The target is a phage head closure protein.

Target sequence: MADYGRNSGALRDRIQLRRMQLVDDGKGGQTKAPIIYAQPYARIEDLGGRESVIAHALQGIKAVRITIRWQEGVSEEDQVILPDGSEVTVTAPPTDPDYRRRWLVIMASNESVVRAE

Starting minibinder: SYRNKLLTLINPLANLFQEQGNKEGEAAMDRYADLFRDARTPQEFESVYQQILAVLKKYGVDDSRFRKVYEMFKKELQ

A model of the two together, with the target as the first chain:
């Protein structure tokens, strides 16, 4: 079988996937701490049309579609640290666009955090 | 399932090789991930597994966690 269609070159940016987890505090109790659980290469696409992107930038809002190699365990409310250091939150259950467990598409934004101020 | 756990281990290895600039290792891991997804029989899984181990040995990558999860996957196939 010849399958030459896979092209990981579109996954050019490194991101960090982060989740708040309970960890030992060293005193017999537990505390929540942010845990980086994966650092995949990703394709990052800014969402919205030209006018929407400009309006989001003026408000400090970032909304992105992120594509990585498929993995299980990415959830809503996980955080993504983008290459520029900005943080966004997974806003919907990630999807497997071709049902082949090759790719995982993650929608993320910081809109709720920005607007809560 | 342990099949999905193995895929979740295989793909970070492709990322590791990509970070290192090792295009042959990256392409091999992506190809073996595809073969693992398409495998149907225990013999097909074992063949792909051994090929992955060979790539990890060739490039000096620790395979201990991958081996452990594969043993759990084999029990699941019973």
């Amino acid at each position: 079988m010849a399958d030459y269609g896979r092209n990981s070159g579109a996954l050019r940016d490194r991101i960090q996937l982060r989740r708040m987890q309970l960890v030992d505090d060293g005193k017999g109790g537990q505390t929540k701490a942010p845990i980086i659980y994966a650092q995949p290469y990703a394709r990052i696409e800014d969402l919205g049309g030209r006018e929407s992107v400009i309006a989001h930038a003026l408000q400090g809002i970032k909304a992105v579609r992120i594509t990585i190699r498929w993995q299980e365990g990415v959830s809503e409310e996980d955080q993504v640290i983008l290459p520029d250091g900005s943080e966004v939150t997974v806003t919907a259950p990630p999807t497997d666009p071709d049902y082949r467990r090759r790719w995982l598409v993650i929608m993320a934004s910081n809109e709720s955090v920005v607007r809560a101020e | 399932s342990y099949r999905n756990k193995l895929l979740t281990l295989i793909n970070p290895l492709a990322n590791l090789f990509q970070e290192q600039g090792n295009k042959e290792g990256e392409a091999a891991m992506d190809r073996y991930a595809d073969l693992f997804r398409d495998a149907r029989t225990p013999q097909e899984f074992e063949s792909v597994y051994q090929q992955i181990l060979a790539v990890l040995k060739k490039y000096g990558v620790d395979d201990s966690r991958f081996r452990k999860v594969y043993e759990m996957f084999k029990k699941e196939l019973q």

All structures and binding effects here are computed; none is measured.

## Mutant 1: N11Q

Problem. Binder Asn11 rests against target Arg69 and hydrogen-bonds to the backbone of target Trp70. Would discarding N11Q mean missing a better binder?

Solution. No, predicted binding declines, so the starting design remains the template. Gln11 keeps the arginine contact but loses the hydrogen bond, probably because its amide reaches too far.

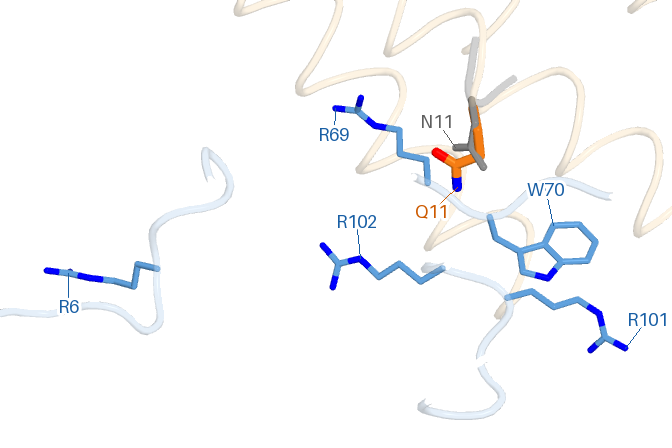
N11Q (old side chain gray, new orange) near target Arg69 and Trp70 (blue). These views use one predicted model apiece and draw its polar contacts as dashes; the discussion ignores those that don't recur across predictions.

## Mutant 2: R37P

Problem. Binder Arg37, in helix 2, hydrogen-bonds to the target backbone at Arg100 and Arg101. What is R37P likely to do?

Solution. It diminishes predicted binding. Pro37 only grazes target Arg100. The lost hydrogen bonds apparently matter more than relief from charge repulsion, and proline may also strain the helix.

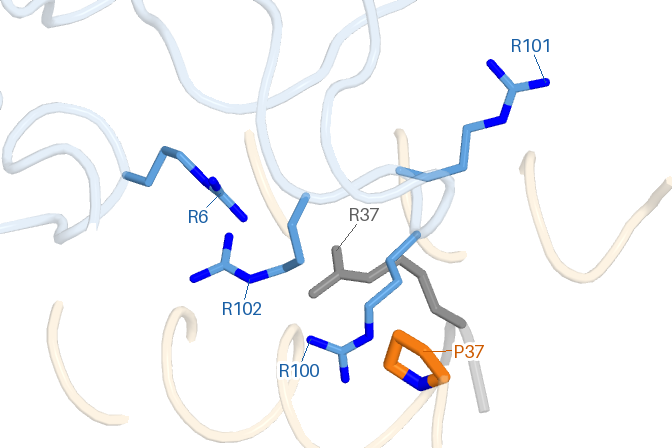
R37P near target Arg100, Arg101 and Arg102.

## Mutant 3: E19D

Problem. Binder Glu19, in helix 1, forms a salt bridge with target Arg14 and touches target Tyr41. Does E19D hurt?

Solution. No, modelled binding is essentially unchanged, and the template stays. Asp19 keeps both partners and adds a hydrogen bond to the tyrosine, suggesting that a shorter acid reaches well enough.

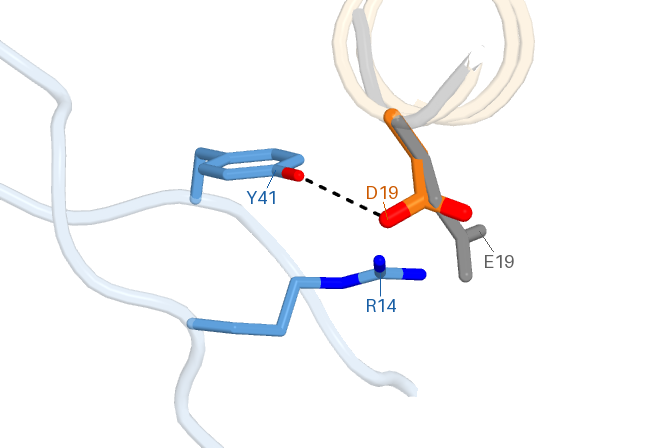
E19D beside target Arg14 and Tyr41.

## Mutant 4: D30K

Problem. Binder Asp30, in helix 2, touches target Arg6 and forms a salt bridge with target Arg69. Is D30K a gain or a loss?

Solution. A large predicted loss. No reliable bound arrangement emerges, so the new contacts are unknown, but lysine would plausibly repel both arginines.

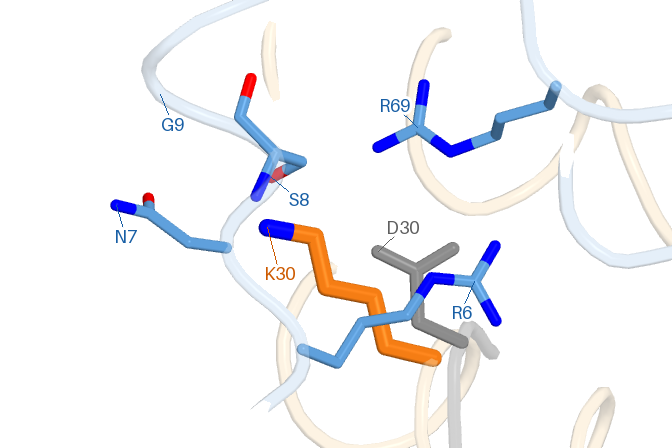
D30K laid onto the template's pose, near target Arg6, Ser8 and Arg69.

## Mutant 5: D30N

Problem. D30N puts a similarly sized amide in place of that acid facing target Arg69. Would skipping it overlook an improvement?

Solution. No, computed binding falls sharply. Asn30 hydrogen-bonds to target Ser8 and Arg69 but forms no salt bridge. Together with D30K, this suggests that the negative charge itself matters.

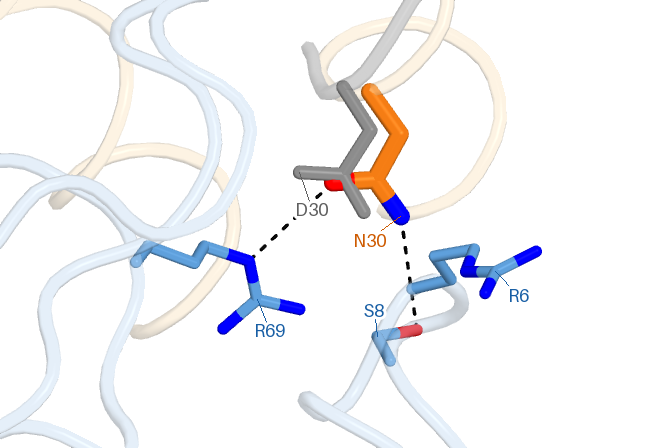
D30N beside target Arg6, Ser8 and Arg69.

## Mutant 6: R3A

Problem. Binder Arg3, early in helix 1, sits near the likewise positive target Arg101. What should R3A do to binding?

Solution. It enhances predicted binding and joins the template. Ala3 hardly reaches that arginine, so the benefit probably comes from removing repulsion.

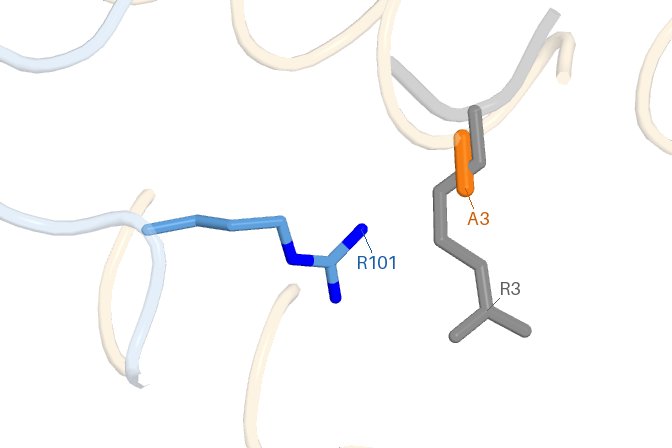
R3A near target Arg101.

## Mutant 7: N4Y

Problem. Binder Asn4 lies against target Trp70 and hydrogen-bonds to target Arg101. Does N4Y harm binding?

Solution. Yes, severely, according to the prediction. Tyr4 touches the arginine but loses the hydrogen bond and the tryptophan contact. Binder Leu7 and Thr8 also lose contacts, suggesting that in this template the ring displaces part of helix 1.

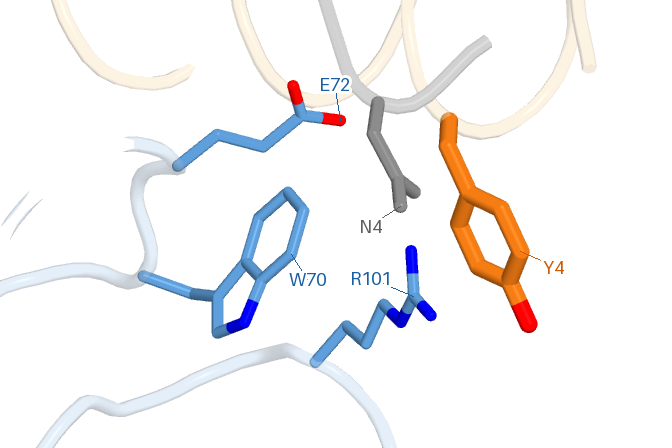
N4Y among target Trp70, Glu72 and Arg101.

## Mutant 8: E26D

Problem. Binder Glu26, in helix 2, forms a salt bridge with target Arg69. Does E26D gain or lose ground?

Solution. It loses heavily in predicted binding. Asp26 keeps the bridge, but binder Asn15 loses its hydrogen bond to the backbone of target Tyr41. Reaching with a shorter acid may shift the binder.

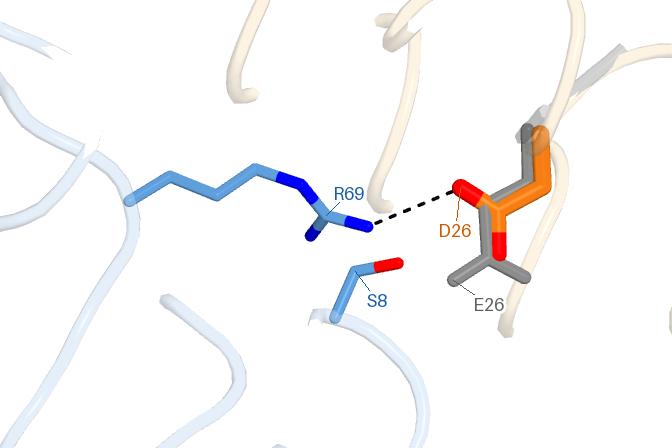
E26D beside target Ser8 and Arg69.

## Mutant 9: N4Y+E19A

Problem. Binder Asn4 meets target Trp70 and Arg101, while binder Glu19 meets target Arg14 and Tyr41. Would dropping N4Y+E19A sacrifice a better binder?

Solution. No, expected binding declines. Tyr4 touches both of its partners without the hydrogen bond, and Ala19 keeps the tyrosine contact without the salt bridge. Either lost interaction could contribute.

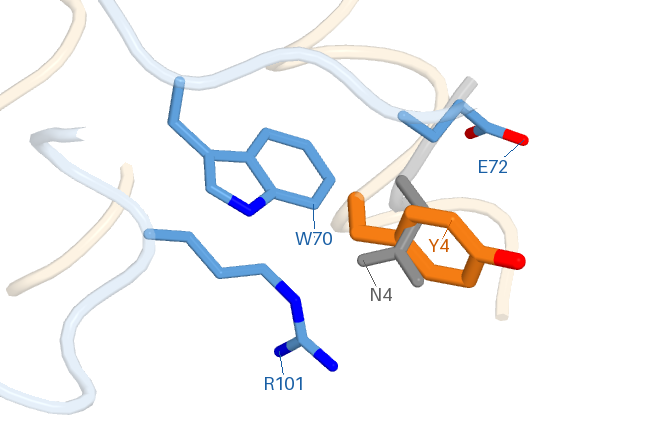
The N4Y change of this pair, with target Trp70, Glu72 and Arg101.

## Mutant 10: N4P+Q18T

Problem. Binder Asn4 hydrogen-bonds to target Arg101, and binder Gln18 to target Arg69 and the backbone of target Leu11. What is the likely effect of N4P+Q18T?

Solution. Predicted binding is far weaker, with no trustworthy placement of the binder. Proline lacks the side-chain amide and threonine may be too short, but their effects cannot be separated.

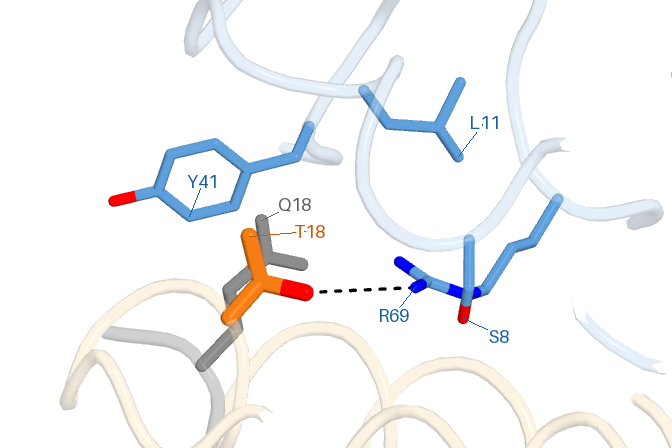
The Q18T change of this pair, with target Leu11, Tyr41 and Arg69.

## Mutant 11: N15D

Problem. Binder Asn15, in helix 1, nestles against target Pro40 and Tyr41 and hydrogen-bonds to target Arg69. Does N15D hurt?

Solution. No, it helps predicted binding and enters the template. Asp15 keeps the same neighbours and turns that hydrogen bond into a salt bridge, a plausible source of the gain in this template.

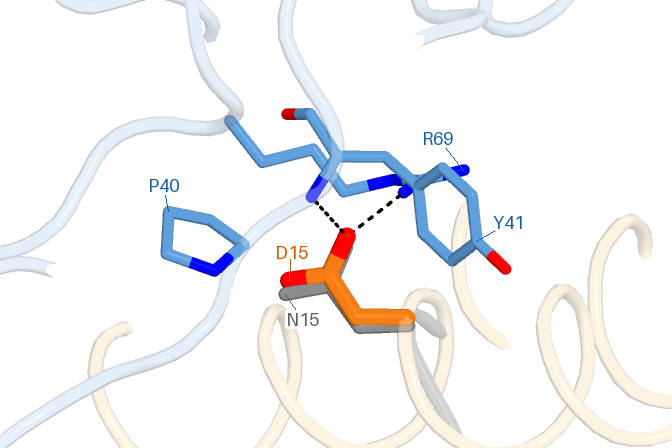
N15D beside target Pro40, Tyr41 and Arg69.

## Mutant 12: E26D

Problem. In the new template, binder Glu26 engages target Ser8 and Arg69. Is E26D a gain or a loss here?

Solution. A predicted loss again. Asp26 keeps both interactions, although binder Asp30 loses a hydrogen bond to target Ser8. Glutamate's extra length seems to let the surrounding contacts settle better.

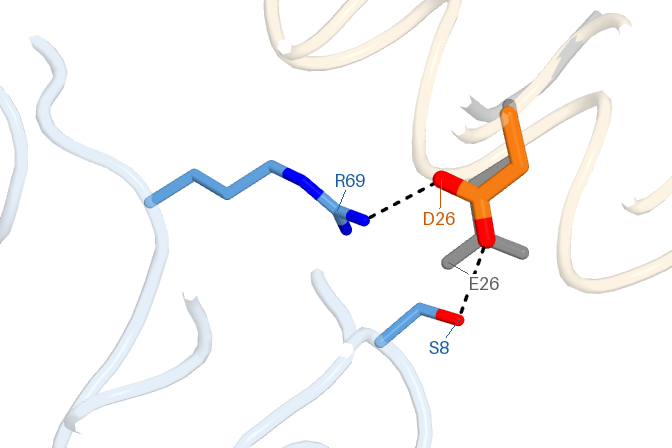
E26D with target Ser8 and Arg69.

## Mutant 13: K74R

Problem. Binder Lys74, in helix 4, has no lasting contact with the target. Would omitting K74R forfeit an improvement?

Solution. No, computed binding is about the same, and the template keeps lysine. Arg74 also stays clear of the target, which probably explains the indifference.

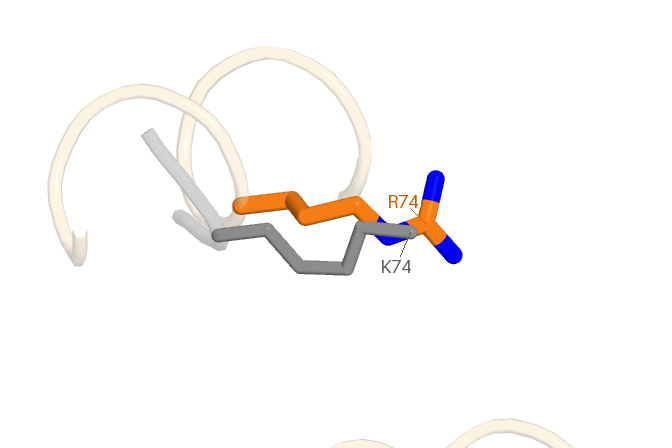
K74R, with no target residue near enough to draw.

## Mutant 14: P12S+E19A

Problem. Binder Pro12, within helix 1, makes no persistent target contact, while binder Glu19 meets target Arg14 and Tyr41. What is P12S+E19A likely to do?

Solution. It enhances predicted binding, and both changes join the template. Ser12 gains no partner and Ala19 retains only the tyrosine, so contacts do not explain the gain. Replacing proline may relax the helix, but neither change is tested alone.

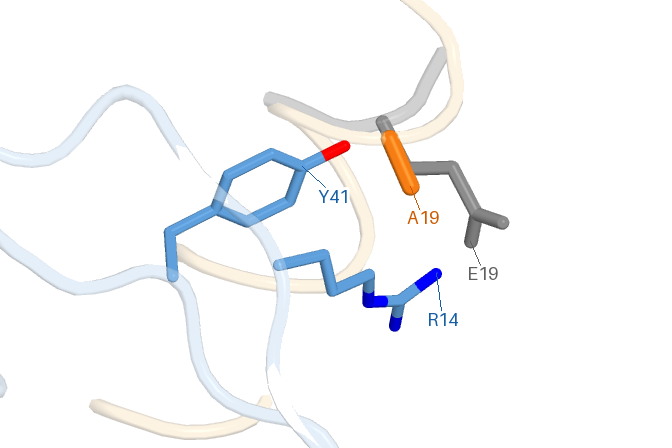
The E19A change of this pair, with target Arg14 and Tyr41.

## Mutant 15: A3Y

Problem. Binder Ala3 has no regular partner on the target. Does A3Y impair binding?

Solution. No, modelled binding is essentially unchanged, and alanine stays. Tyr3 leans on target Arg101 to no evident benefit, suggesting that avoiding positive charge matters more here than size.

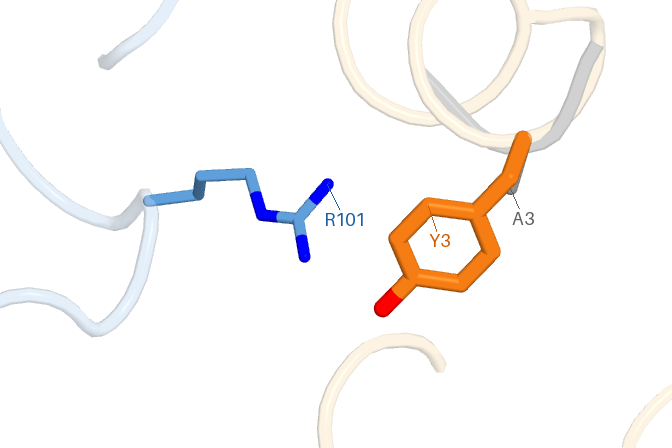
A3Y beside target Arg101.

## Mutant 16: N4Y

Problem. Binder Asn4 now touches target Trp70 and Glu72 and hydrogen-bonds to target Arg101. Is N4Y a gain or a loss on this template?

Solution. The prediction is a wash, so asparagine stays. Tyr4 loses the hydrogen bond but touches all three residues. The altered helix 1 may accommodate the ring better than before.

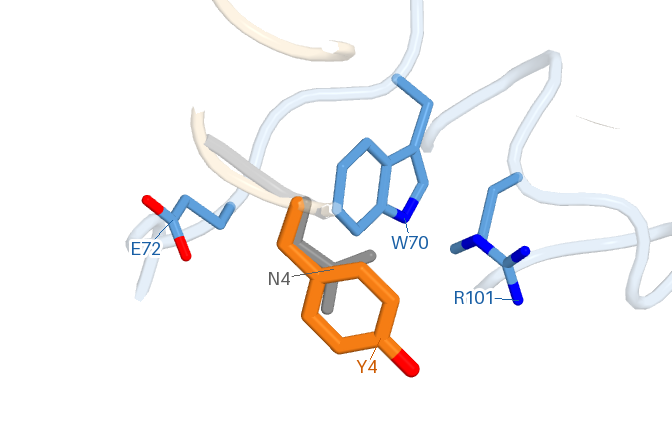
N4Y with target Trp70, Glu72 and Arg101.

## Mutant 17: D15N

Problem. Binder Asp15 contacts target Pro40 and Tyr41 and forms a salt bridge with target Arg69. Would leaving out D15N mean missing a better binder?

Solution. No, predicted binding is about the same, and aspartate stays. Asn15 trades the bridge for a hydrogen bond, while binder Glu26 regains one to target Ser8, perhaps compensating. The earlier advantage of charge here appears to depend on context.

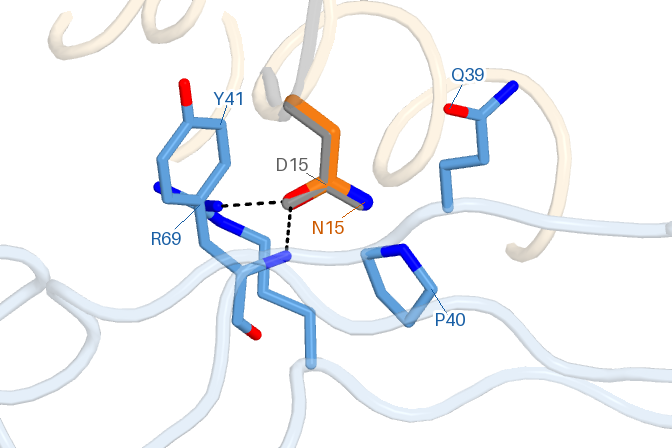
D15N beside target Pro40, Tyr41 and Arg69.

## What the target wants

The best design carries R3A+P12S+N15D+E19A and is predicted to bind far better than the start.

Final sequence: SYANKLLTLINSLADLFQAQGNKEGEAAMDRYADLFRDARTPQEFESVYQQILAVLKKYGVDDSRFRKVYEMFKKELQ

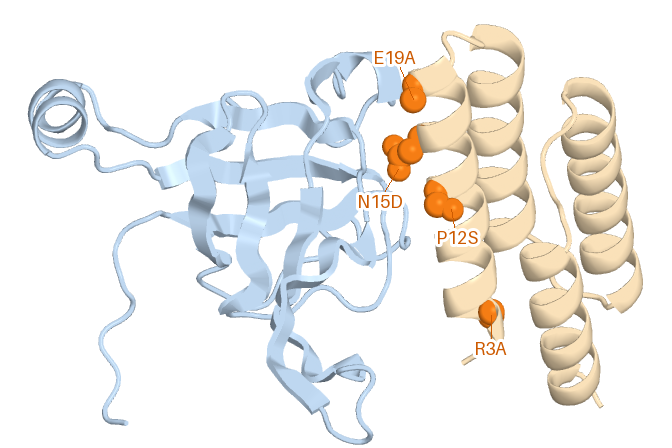
The final complex, with the target pale blue, the binder pale orange and changed side chains as orange spheres.

The predictions favor surrounding target Arg69 with acids and amides. On the binder, that means a negative charge at position 30, glutamate's reach at 26, and aspartate or, in the final context, asparagine at 15, alongside Gln18. They also favor binder Asn11 and Arg37, which hydrogen-bond to the target backbone.

Elsewhere on the binder, they favor an uncharged residue at position 3 and asparagine at 4, where tolerance of tyrosine depends on the template. Alanine serves at 19 when paired with serine at 12. They argue against positive charge at 3 or 30, a longer amide at 11, a shorter acid at 26, and proline at 37.